A glycine near the end of a helix, with no side chain to shield its backbone, marks the site that this antibody Fv is modelled to cover on coenzyme PQQ synthesis protein D from Intestinibacter bartlettii.

The target sequence is: MWFNVIMKIKSGYIFRNIADQPMVIPVSDRIADFNGIISLNEAGAFLWRLLEPGAERDELISALLGEYDLSRTDAEKDVDDFIKILSERNVLENQ

The starting design is: VH: QVQLQQSRAELARPGASVKMSCKASGYTSTIYYMQWVKQRPGQALEWIGYILMALGTPKNNQKFKDKATLTADKSSSTAYMQLSSLTSDDSAVYYCARTLIYYYYWGQGTTLTVSS VL: DIVLTQSPAILSVTPGDSVSLSCRASQSVSDRLHWYQQRSHESPRLLITYATTLSSGIPSRFSGNGSGTDFTLNINSVETEDFGMYFCQQLTRGSRTFGGGTKLEIK

This is the structural model for those sequences.
């Protein structure tokens, strides 16, 4: 049986709205990572804020379904795509 | 096991305000919506609004925009609903409820009686 | 506002019968529809989420289908504990209106 894994944003990334554009900026010891600035859409910013202290996949899907008019299937896909992008950018703690 | 404990029944006069609470226990995450529902005797359920506990952001049914104010204290896992400018139409049972995709919990209800 | 019309208003059945309850939305709600059961003097109980997904702990004799505007709750072989009120709820854009309900009662 599989239980949901808690995913959490690594320390050293800050969230900012710059000219109405949500962005994630590496700071401190993350400046040398060469990940660059991550530009987020509105839904991505919403998910990022929930992921900062840690969240499970199903919690993120449920939150997205509560915040936006998505089908369950679309919300699941959007969360999985978002997690995949963050994992590829190496911004999630120990996976 | 998750439980939602609602505050005691209220008796109020027209024009007053009341503040009800709903405390969640048995669950450590704040990533859920606490919704509030009104039910007058013999009538259907009526959605008032919800609040995302983790962010404290409420969303109200437009019908209740000026009637109900939703707030949250995530450190105590407690959601609050304040009803203002009470009339006899506000006499009802009020439920809190939380929903995730696979889980659903309701509080026991708080009865509000508004009488002159 | 999206109006949910439930039919029939009252459904009288004998235990063992199979029944279908209808919920029709005034405009599309995609799959964003829940079904609840409410027995006399109890809090509502979630049966079905997002049109078709059985909630945790709900017997498999309950099922839901539909999408868009037409939704059905099925109860296969009604049991005595199933009598009570049934409500649908739609969940679009922070508007979460309920239907008027169907009373399932013993014939």
């Amino acid at each position: 049986m599989w239980f949901n894994v808690i995913m959490k944003i690594k320390s050293g990334y800050i969230f900012r709205n710059i000219a109405d554009q949500p962005m994630v900026i590496p700071v401190s010891d993350r400046i040398a990572d060469f990940n660059g600035i991550i530009s987020l859409n509105e839904a991505g910013a919403f998910l990022w804020r929930l992921l900062e202290p840690g969240a499970e996949r199903d919690e993120l899907i449920s939150a997205l379904l509560g915040e936006y008019d998505l089908s369950r299937t679309d919300a699941e896909k959007d969360v999985d795509d978002f997690i995949k992008i963050l994992s590829e950018r190496n911004v999630l703690e120990n996976q | 096991q998750v439980q939602l404990q609602q505050s005691r029944a209220e008796l109020a006069r027209p024009g007053a305000s009341v503040k009800m609470s709903c405390k969640a226990s048995g669950y450590t995450s704040t990533i859920y919506y606490m919704q509030w529902v009104k039910q007058r005797p013999g009538q259907a359920l009526e959605w008032i609004g919800y609040i995302l506990m983790a962010l404290g952001t409420p969303k109200n049914n437009q019908k209740f925009k000026d009637k109900a104010t939703l707030t949250a204290d995530k450190s105590s896992s407690t959601a609050y609903m304040q009803l203002s400018s009470l009339t006899s139409d506000d006499s009802a049972v009020y439920y809190c409820a939380r929903t995730l995709i696979y889980y659903y919990y309701w509080g026991q209800g708080t009865t509000l009686t508004v009488s002159s | 506002d999206i109006v949910l019309t439930q039919s029939p208003a009252i459904l009288s059945v004998t235990p063992g019968d199979s029944v279908s309850l209808s919920c029709r939305a005034s405009q599309s709600v995609s799959d964003r529809l829940h079904w609840y059961q409410q027995r006399s003097h109890e809090s509502p109980r979630l049966l079905i989420t997002y049109a078709t997904t059985l909630s945790s702990g709900i017997p498999s004799r309950f099922s839901g289908n539909g999408s868009g505007t037409d939704f059905t709750l099925n109860i296969n072989s009604v049991e005595t504990e199933d009598f009570g009120m049934y409500f649908c709820q739609q969940l679009t854009r922070g508007s979460r209106t309920f239907g008027g309900g169907t009373k399932l009662e013993i014939k």

All structures and effects on binding described here are computed predictions rather than measurements. Numbering is sequential along each chain. Antibody residues are marked VH or VL, and unmarked residues belong to the target.

The glycine, Gly66, shares its helix with Asp58, Glu59, Ser62, Ala63, Leu65 and Glu67. A hydrophobic patch formed by Phe46 and Leu50 lies on the preceding helix, while Asp69 and Arg72 follow in a loop and a further helix. The starting design serves as the first lead.

Changing VH isoleucine 31 to phenylalanine and VH tyrosine 33 to arginine yields a far looser predicted binder. In the lead, VH Ile31 rests against Leu50, Ala55 and Glu59, while VH Tyr33 covers Ala63 and Gly66 and hydrogen-bonds to Glu67 and the Ala63 backbone. The variant cannot be placed reliably, and the effects of the two CDR-H1 substitutions cannot be separated.

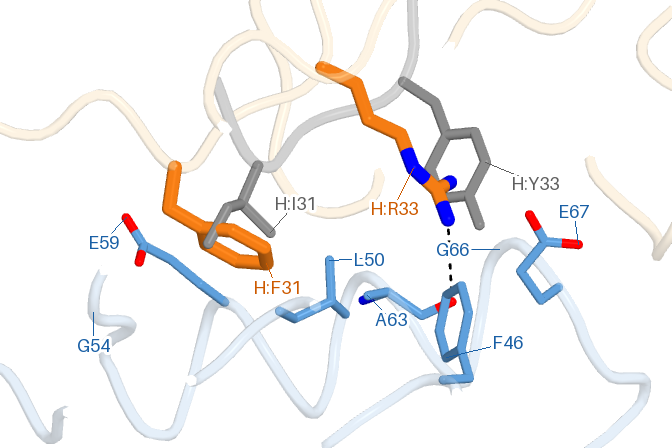
VH isoleucine 31 to phenylalanine and tyrosine 33 to arginine near Leu50, Glu59 and Gly66, with old side chains gray, new ones orange and target residues blue. In every panel, a dashed line is a polar contact in that particular model; only those that persist from model to model count as bonds in the text.

The variant with VH tyrosine 33 to methionine and VH isoleucine 101 to glutamate looks, as modelled, like a worse binder than the current lead. Methionine touches Gly66 and Glu67 but lacks the tyrosine's hydrogen bonds. Glutamate trades packing against Ile61, Ser62 and Leu65 for a salt bridge to Arg72, which loses its hydrogen bonds to VH Tyr102 and VL Asp31. The new charge pair apparently does not repay these losses.

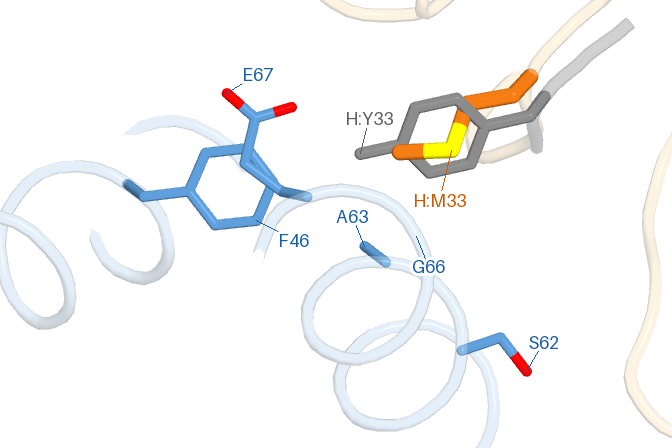
VH tyrosine 33 to methionine beside Ala63, Gly66 and Glu67.

The model indicates that VL aspartate 31 to leucine weakens the interface. This CDR-L1 aspartate touches Ser71 and hydrogen-bonds to the Arg72 backbone. The leucine side chain cannot accept such a bond and finds no lasting contact, and other VL contacts with Arg72 and Asp69 also lapse.

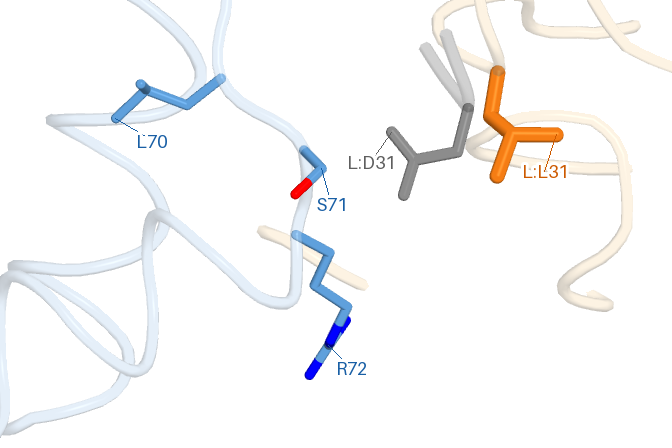
VL aspartate 31 to leucine beside Ser71 and Arg72.

Given VL threonine 92 to tyrosine, predicted binding drops sharply. The CDR-L3 threonine only grazes Asp69, and the variant has no dependable placement. A large ring may not fit beside this target loop.

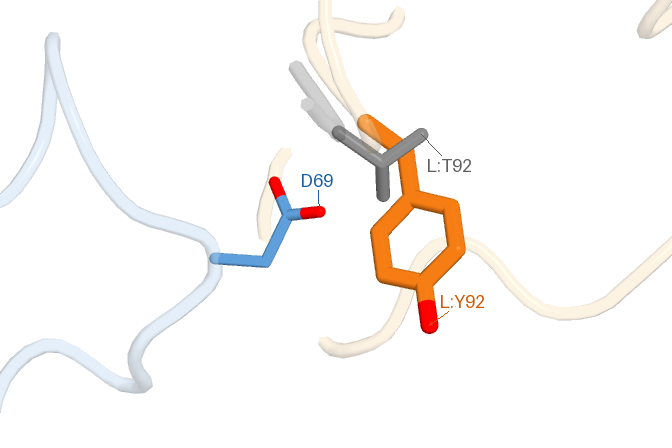
VL threonine 92 to tyrosine near Asp69.

VH tyrosine 33 to glutamate is expected to make the binder far inferior to the current lead. No reliable complex emerges. The substitution removes the ring over Ala63 and Gly66 and would bring a negative charge near Glu67, either of which could be costly.

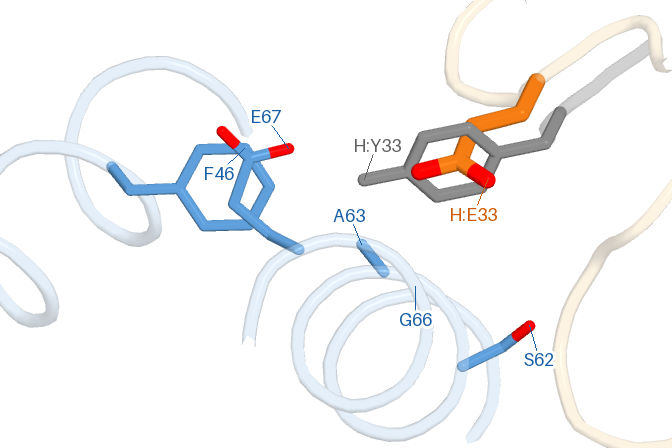
VH tyrosine 33 to glutamate, superimposed on the earlier pose near Gly66 and Glu67.

VL tyrosine 50 to glutamine yields a much looser binder in the prediction. The CDR-L2 tyrosine lies against Leu65 and Arg72. The variant's position is uncertain, but a flexible amide is plausibly a poor replacement for that broad packing surface.

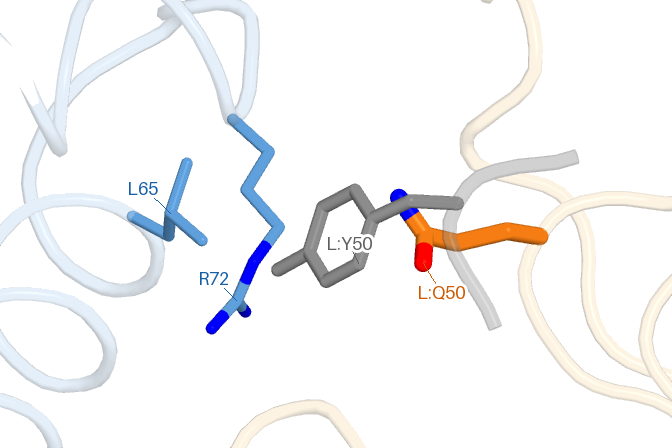
VL tyrosine 50 to glutamine beside Leu65 and Arg72.

A variant combining VH serine 29 to phenylalanine, VH alanine 54 to phenylalanine, VH isoleucine 101 to alanine and VL threonine 53 to lysine looks like a far worse predicted binder. In the lead, these residues respectively hydrogen-bond to Glu59, brush Leu50, pack along the central helix and hydrogen-bond to Arg72. No trustworthy structure results, and no single substitution can be blamed.

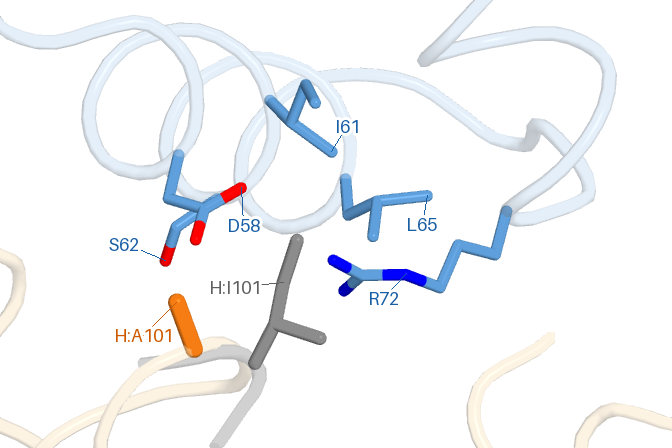
VH isoleucine 101 to alanine near Ile61, Ser62 and Leu65.

According to the model, VH leucine 100 to aspartate strengthens the interface, and this variant becomes the current lead. Both CDR-H3 residues merely skim Ser62. Elsewhere, VL Tyr50 loses its packing with Arg72 and VL Arg93 its salt bridge to Asp69, so the contacts do not explain the gain.

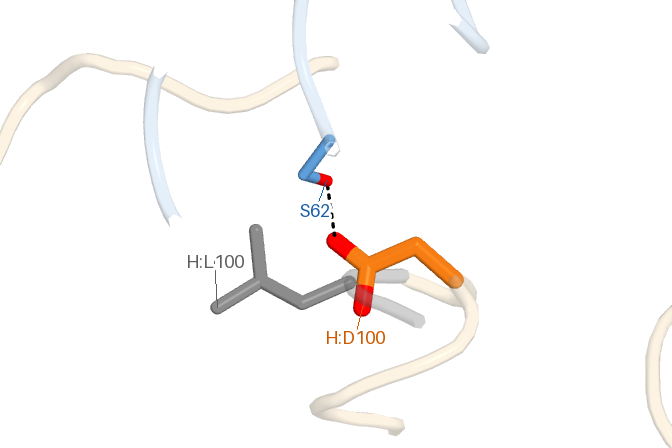
VH leucine 100 to aspartate near Ser62, with the old binder superimposed on the new pose.

With VL arginine 96 to leucine, computed binding falls steeply. The CDR-L3 arginine donates a hydrogen bond to the Gly66 backbone. Leucine has no side-chain donor, which may be why the variant finds no convincing placement.

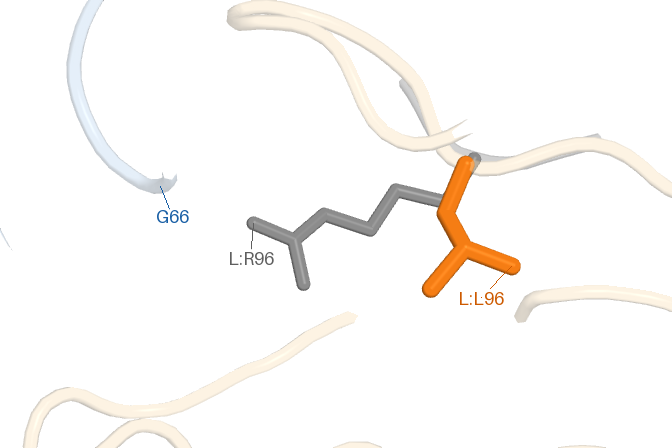
VL arginine 96 to leucine beside Gly66.

VL threonine 92 to serine is expected to leave the binder on par with the current lead, and it is not adopted here. Both small hydroxyl side chains make only marginal contact with Asp69.

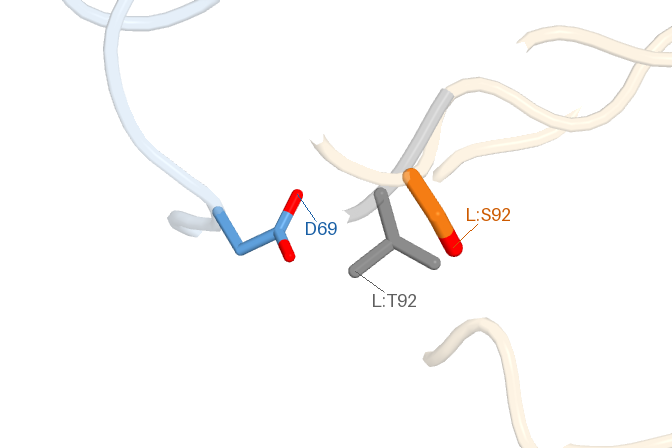
VL threonine 92 to serine near Asp69.

Together, VH tyrosine 33 to glutamate, VH aspartate 100 to histidine, VL arginine 32 to histidine and VL threonine 92 to arginine yield a far looser predicted binder. In the lead, VL Arg32 forms a salt bridge with Asp69 and hydrogen-bonds to the backbone of Leu65, Tyr68 and Leu70. The variant cannot be positioned with confidence. Losing that network may matter, although VH Glu33 is already damaging alone.

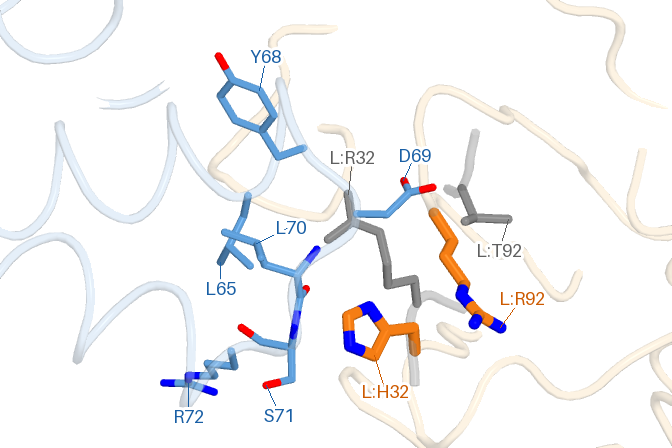
VL arginine 32 to histidine and threonine 92 to arginine, superimposed on the earlier pose near Leu65, Asp69 and Leu70.

The VH alanine 54 to arginine variant is modelled as a worse binder than the current lead. Where the CDR-H2 alanine hardly reaches Leu50, arginine packs against Leu50 and Pro53 and hydrogen-bonds to the backbone of Leu50 and Gly54. These added contacts do not account for the result, though confining a long, charged side chain may carry a cost.

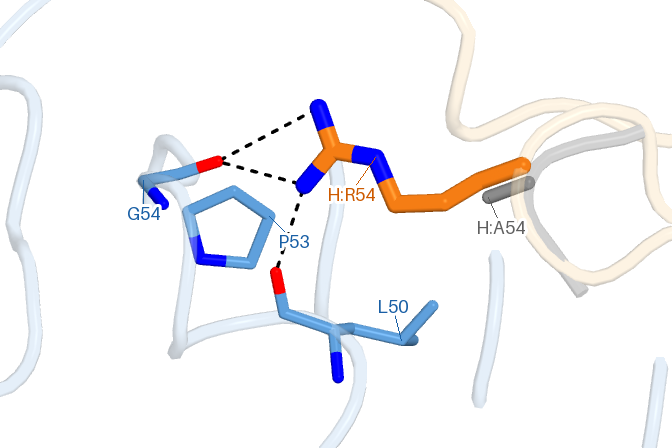
VH alanine 54 to arginine beside Leu50, Pro53 and Gly54.

The model indicates that combining VH tyrosine 33 to phenylalanine, VH proline 58 to isoleucine, VH isoleucine 101 to histidine and VL threonine 92 to serine strengthens the interface. All four pass into the current lead. VH Phe33 gives up the tyrosine's hydrogen bonds but keeps a ring against Ala63, Gly66 and Glu67, while VH Tyr50 switches its hydrogen bond from the Gly66 backbone to Glu67. At VH 101, the previous lead's packing with Leu65 and Arg72 gives way to packing with Asp58 and a hydrogen bond from the antibody backbone to Ser62. VL Ser92 now hydrogen-bonds to Asp69, VL Tyr50 leaves Leu65, and VH 58 still has no lasting contact. The gain belongs to the set, but it suggests that the ring at VH 33 matters more than its hydroxyl.

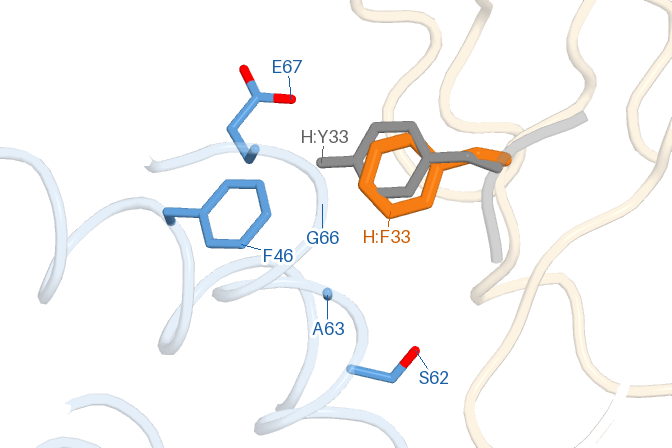
VH tyrosine 33 to phenylalanine beside Ala63, Gly66 and Glu67.

Given VH threonine 57 to isoleucine and VH tyrosine 103 to glycine, predicted binding rises, and both are carried forward. The threonine only brushes Glu67, whereas isoleucine packs against Phe46, joining VH Leu52 and VH Leu55 on the hydrophobic patch. VH Lys59 gains a hydrogen bond to the Glu67 backbone, and VH His101 gains contact with Glu59. Better coverage of Phe46 is a plausible cause, although VH 103, with no persistent target contact in either form, could act indirectly.

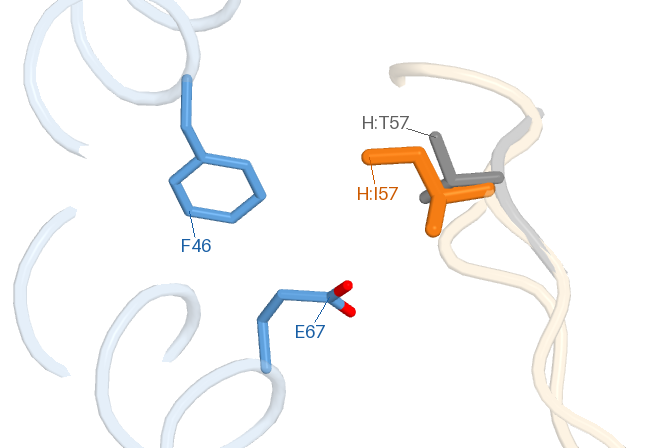
VH threonine 57 to isoleucine near Phe46 and Glu67.

VL serine 95 to proline is predicted to make the binder far inferior to the current lead. Neither residue holds a contact with the target, yet the antibody adopts a different pose. Proline restricts the backbone and may reshape CDR-L3, which carries VL Ser92, VL Arg93 and VL Arg96.

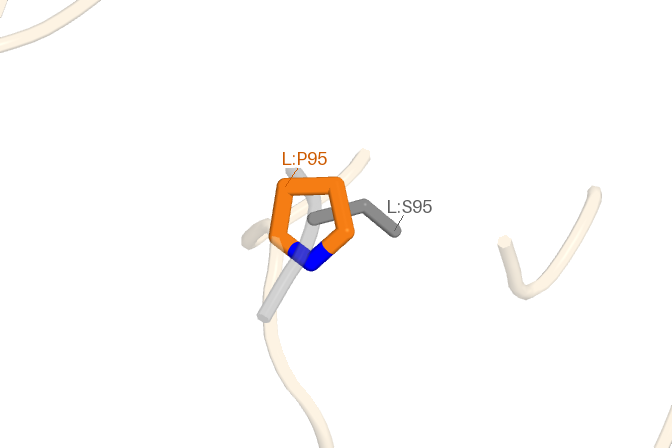
VL serine 95 to proline, with the old binder superimposed on the new pose.

Changing VH aspartate 100 to leucine and VL arginine 32 to isoleucine yields a much looser modelled binder. The arginine's salt bridge to Asp69 and hydrogen bonds to the Leu65 and Leu70 backbone give way to a glancing contact with Leu70. VH Leu100 has no lasting contact, and VH His101 leaves Glu59. Both the lost polar network and the reversal of an earlier gain may contribute.

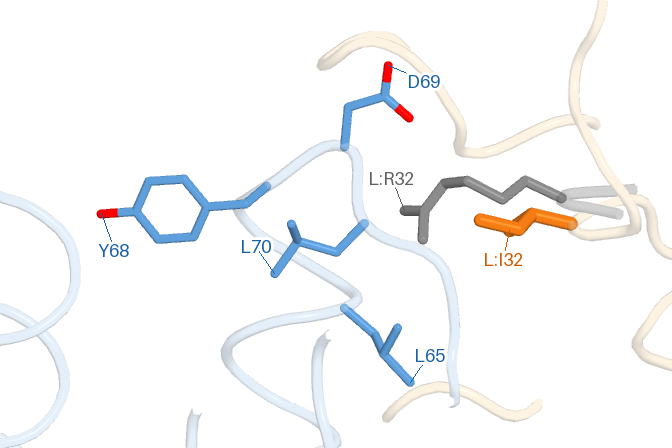
VL arginine 32 to isoleucine near Leu65, Asp69 and Leu70.

The VL serine 55 to alanine variant looks neither better nor worse in predicted binding, and the current lead stands. Neither CDR-L2 residue engages the target consistently. The hydrogen bond from VH Lys59 to the Glu67 backbone disappears, which suggests that it contributes little.

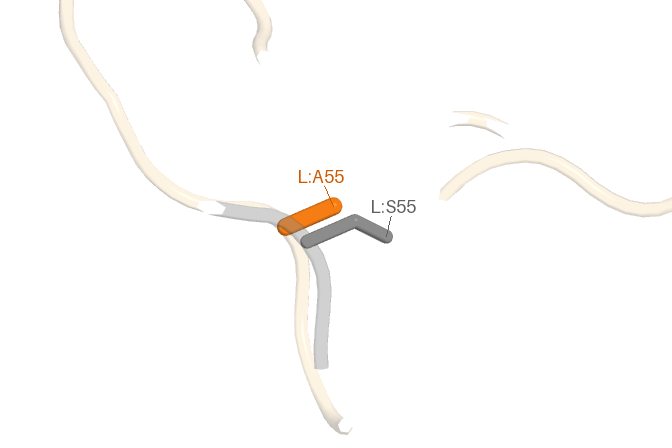
VL serine 55 to alanine, with no target residue near enough to show.

In the model, VH phenylalanine 33 to leucine, VH tyrosine 50 to phenylalanine, VH leucine 55 to tyrosine and VL serine 92 to asparagine together weaken the interface greatly. They remove the ring over Gly66 and the hydroxyls that bond to Glu67 and Asp69, and they enlarge a residue fitted against Phe46, Arg49 and Leu50. The resulting complex is too uncertain to interpret further.

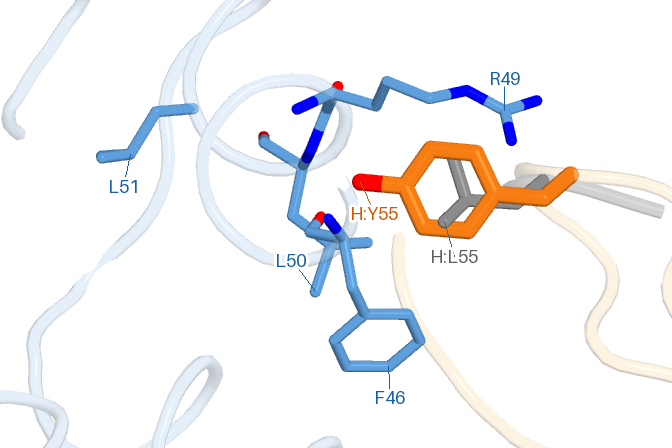
VH leucine 55 to tyrosine, superimposed on the earlier pose near Phe46, Arg49 and Leu50.

The best design overall carries Phe33, Ile57, Ile58, Asp100, His101 and Gly103 in VH, and Ser92 in VL. It is predicted to bind far better than the starting design, and its interface is modelled with confidence.

Its sequence is: VH: QVQLQQSRAELARPGASVKMSCKASGYTSTIYFMQWVKQRPGQALEWIGYILMALGIIKNNQKFKDKATLTADKSSSTAYMQLSSLTSDDSAVYYCARTDHYGYYWGQGTTLTVSS VL: DIVLTQSPAILSVTPGDSVSLSCRASQSVSDRLHWYQQRSHESPRLLITYATTLSSGIPSRFSGNGSGTDFTLNINSVETEDFGMYFCQQLSRGSRTFGGGTKLEIK

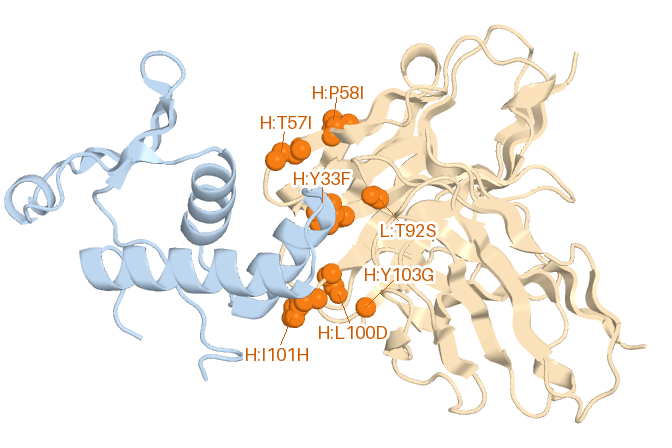
The final complex, with the target pale blue, the binder pale orange and side chains that differ from the start as orange spheres.

Against this target, the predictions favor aliphatic side chains at VH 31, 52, 55 and 57 over the Phe46 and Leu50 patch, and an aromatic ring at VH 33 over Ala63 and Gly66. Along the central helix, the favored design places hydrogen-bond donors at VH 29 for Glu59, VH 50 for Glu67 and VL 96 for the Gly66 backbone, with VH His101 against Asp58 and Glu59 and VL Tyr50 back against Leu65. Around the Asp69 loop, the predictions favor polar residues: aspartate at VL 31, arginine at VL 32 and a small hydroxyl side chain at VL 92, supported by the backbone of VL 93. They also prefer aspartate to leucine at VH 100, for no evident structural reason. Several of these preferences rest only on modelled contacts and combined substitutions.

The single substitutions argue against glutamate at VH 33, arginine at VH 54, leucine at VL 31 or 96, glutamine at VL 50, a bulky ring at VL 92 and proline at VL 95. Overall, the predictions favor nonpolar cover on the hydrophobic patch, a flat ring over the glycine and polar partners for the target's exposed backbone.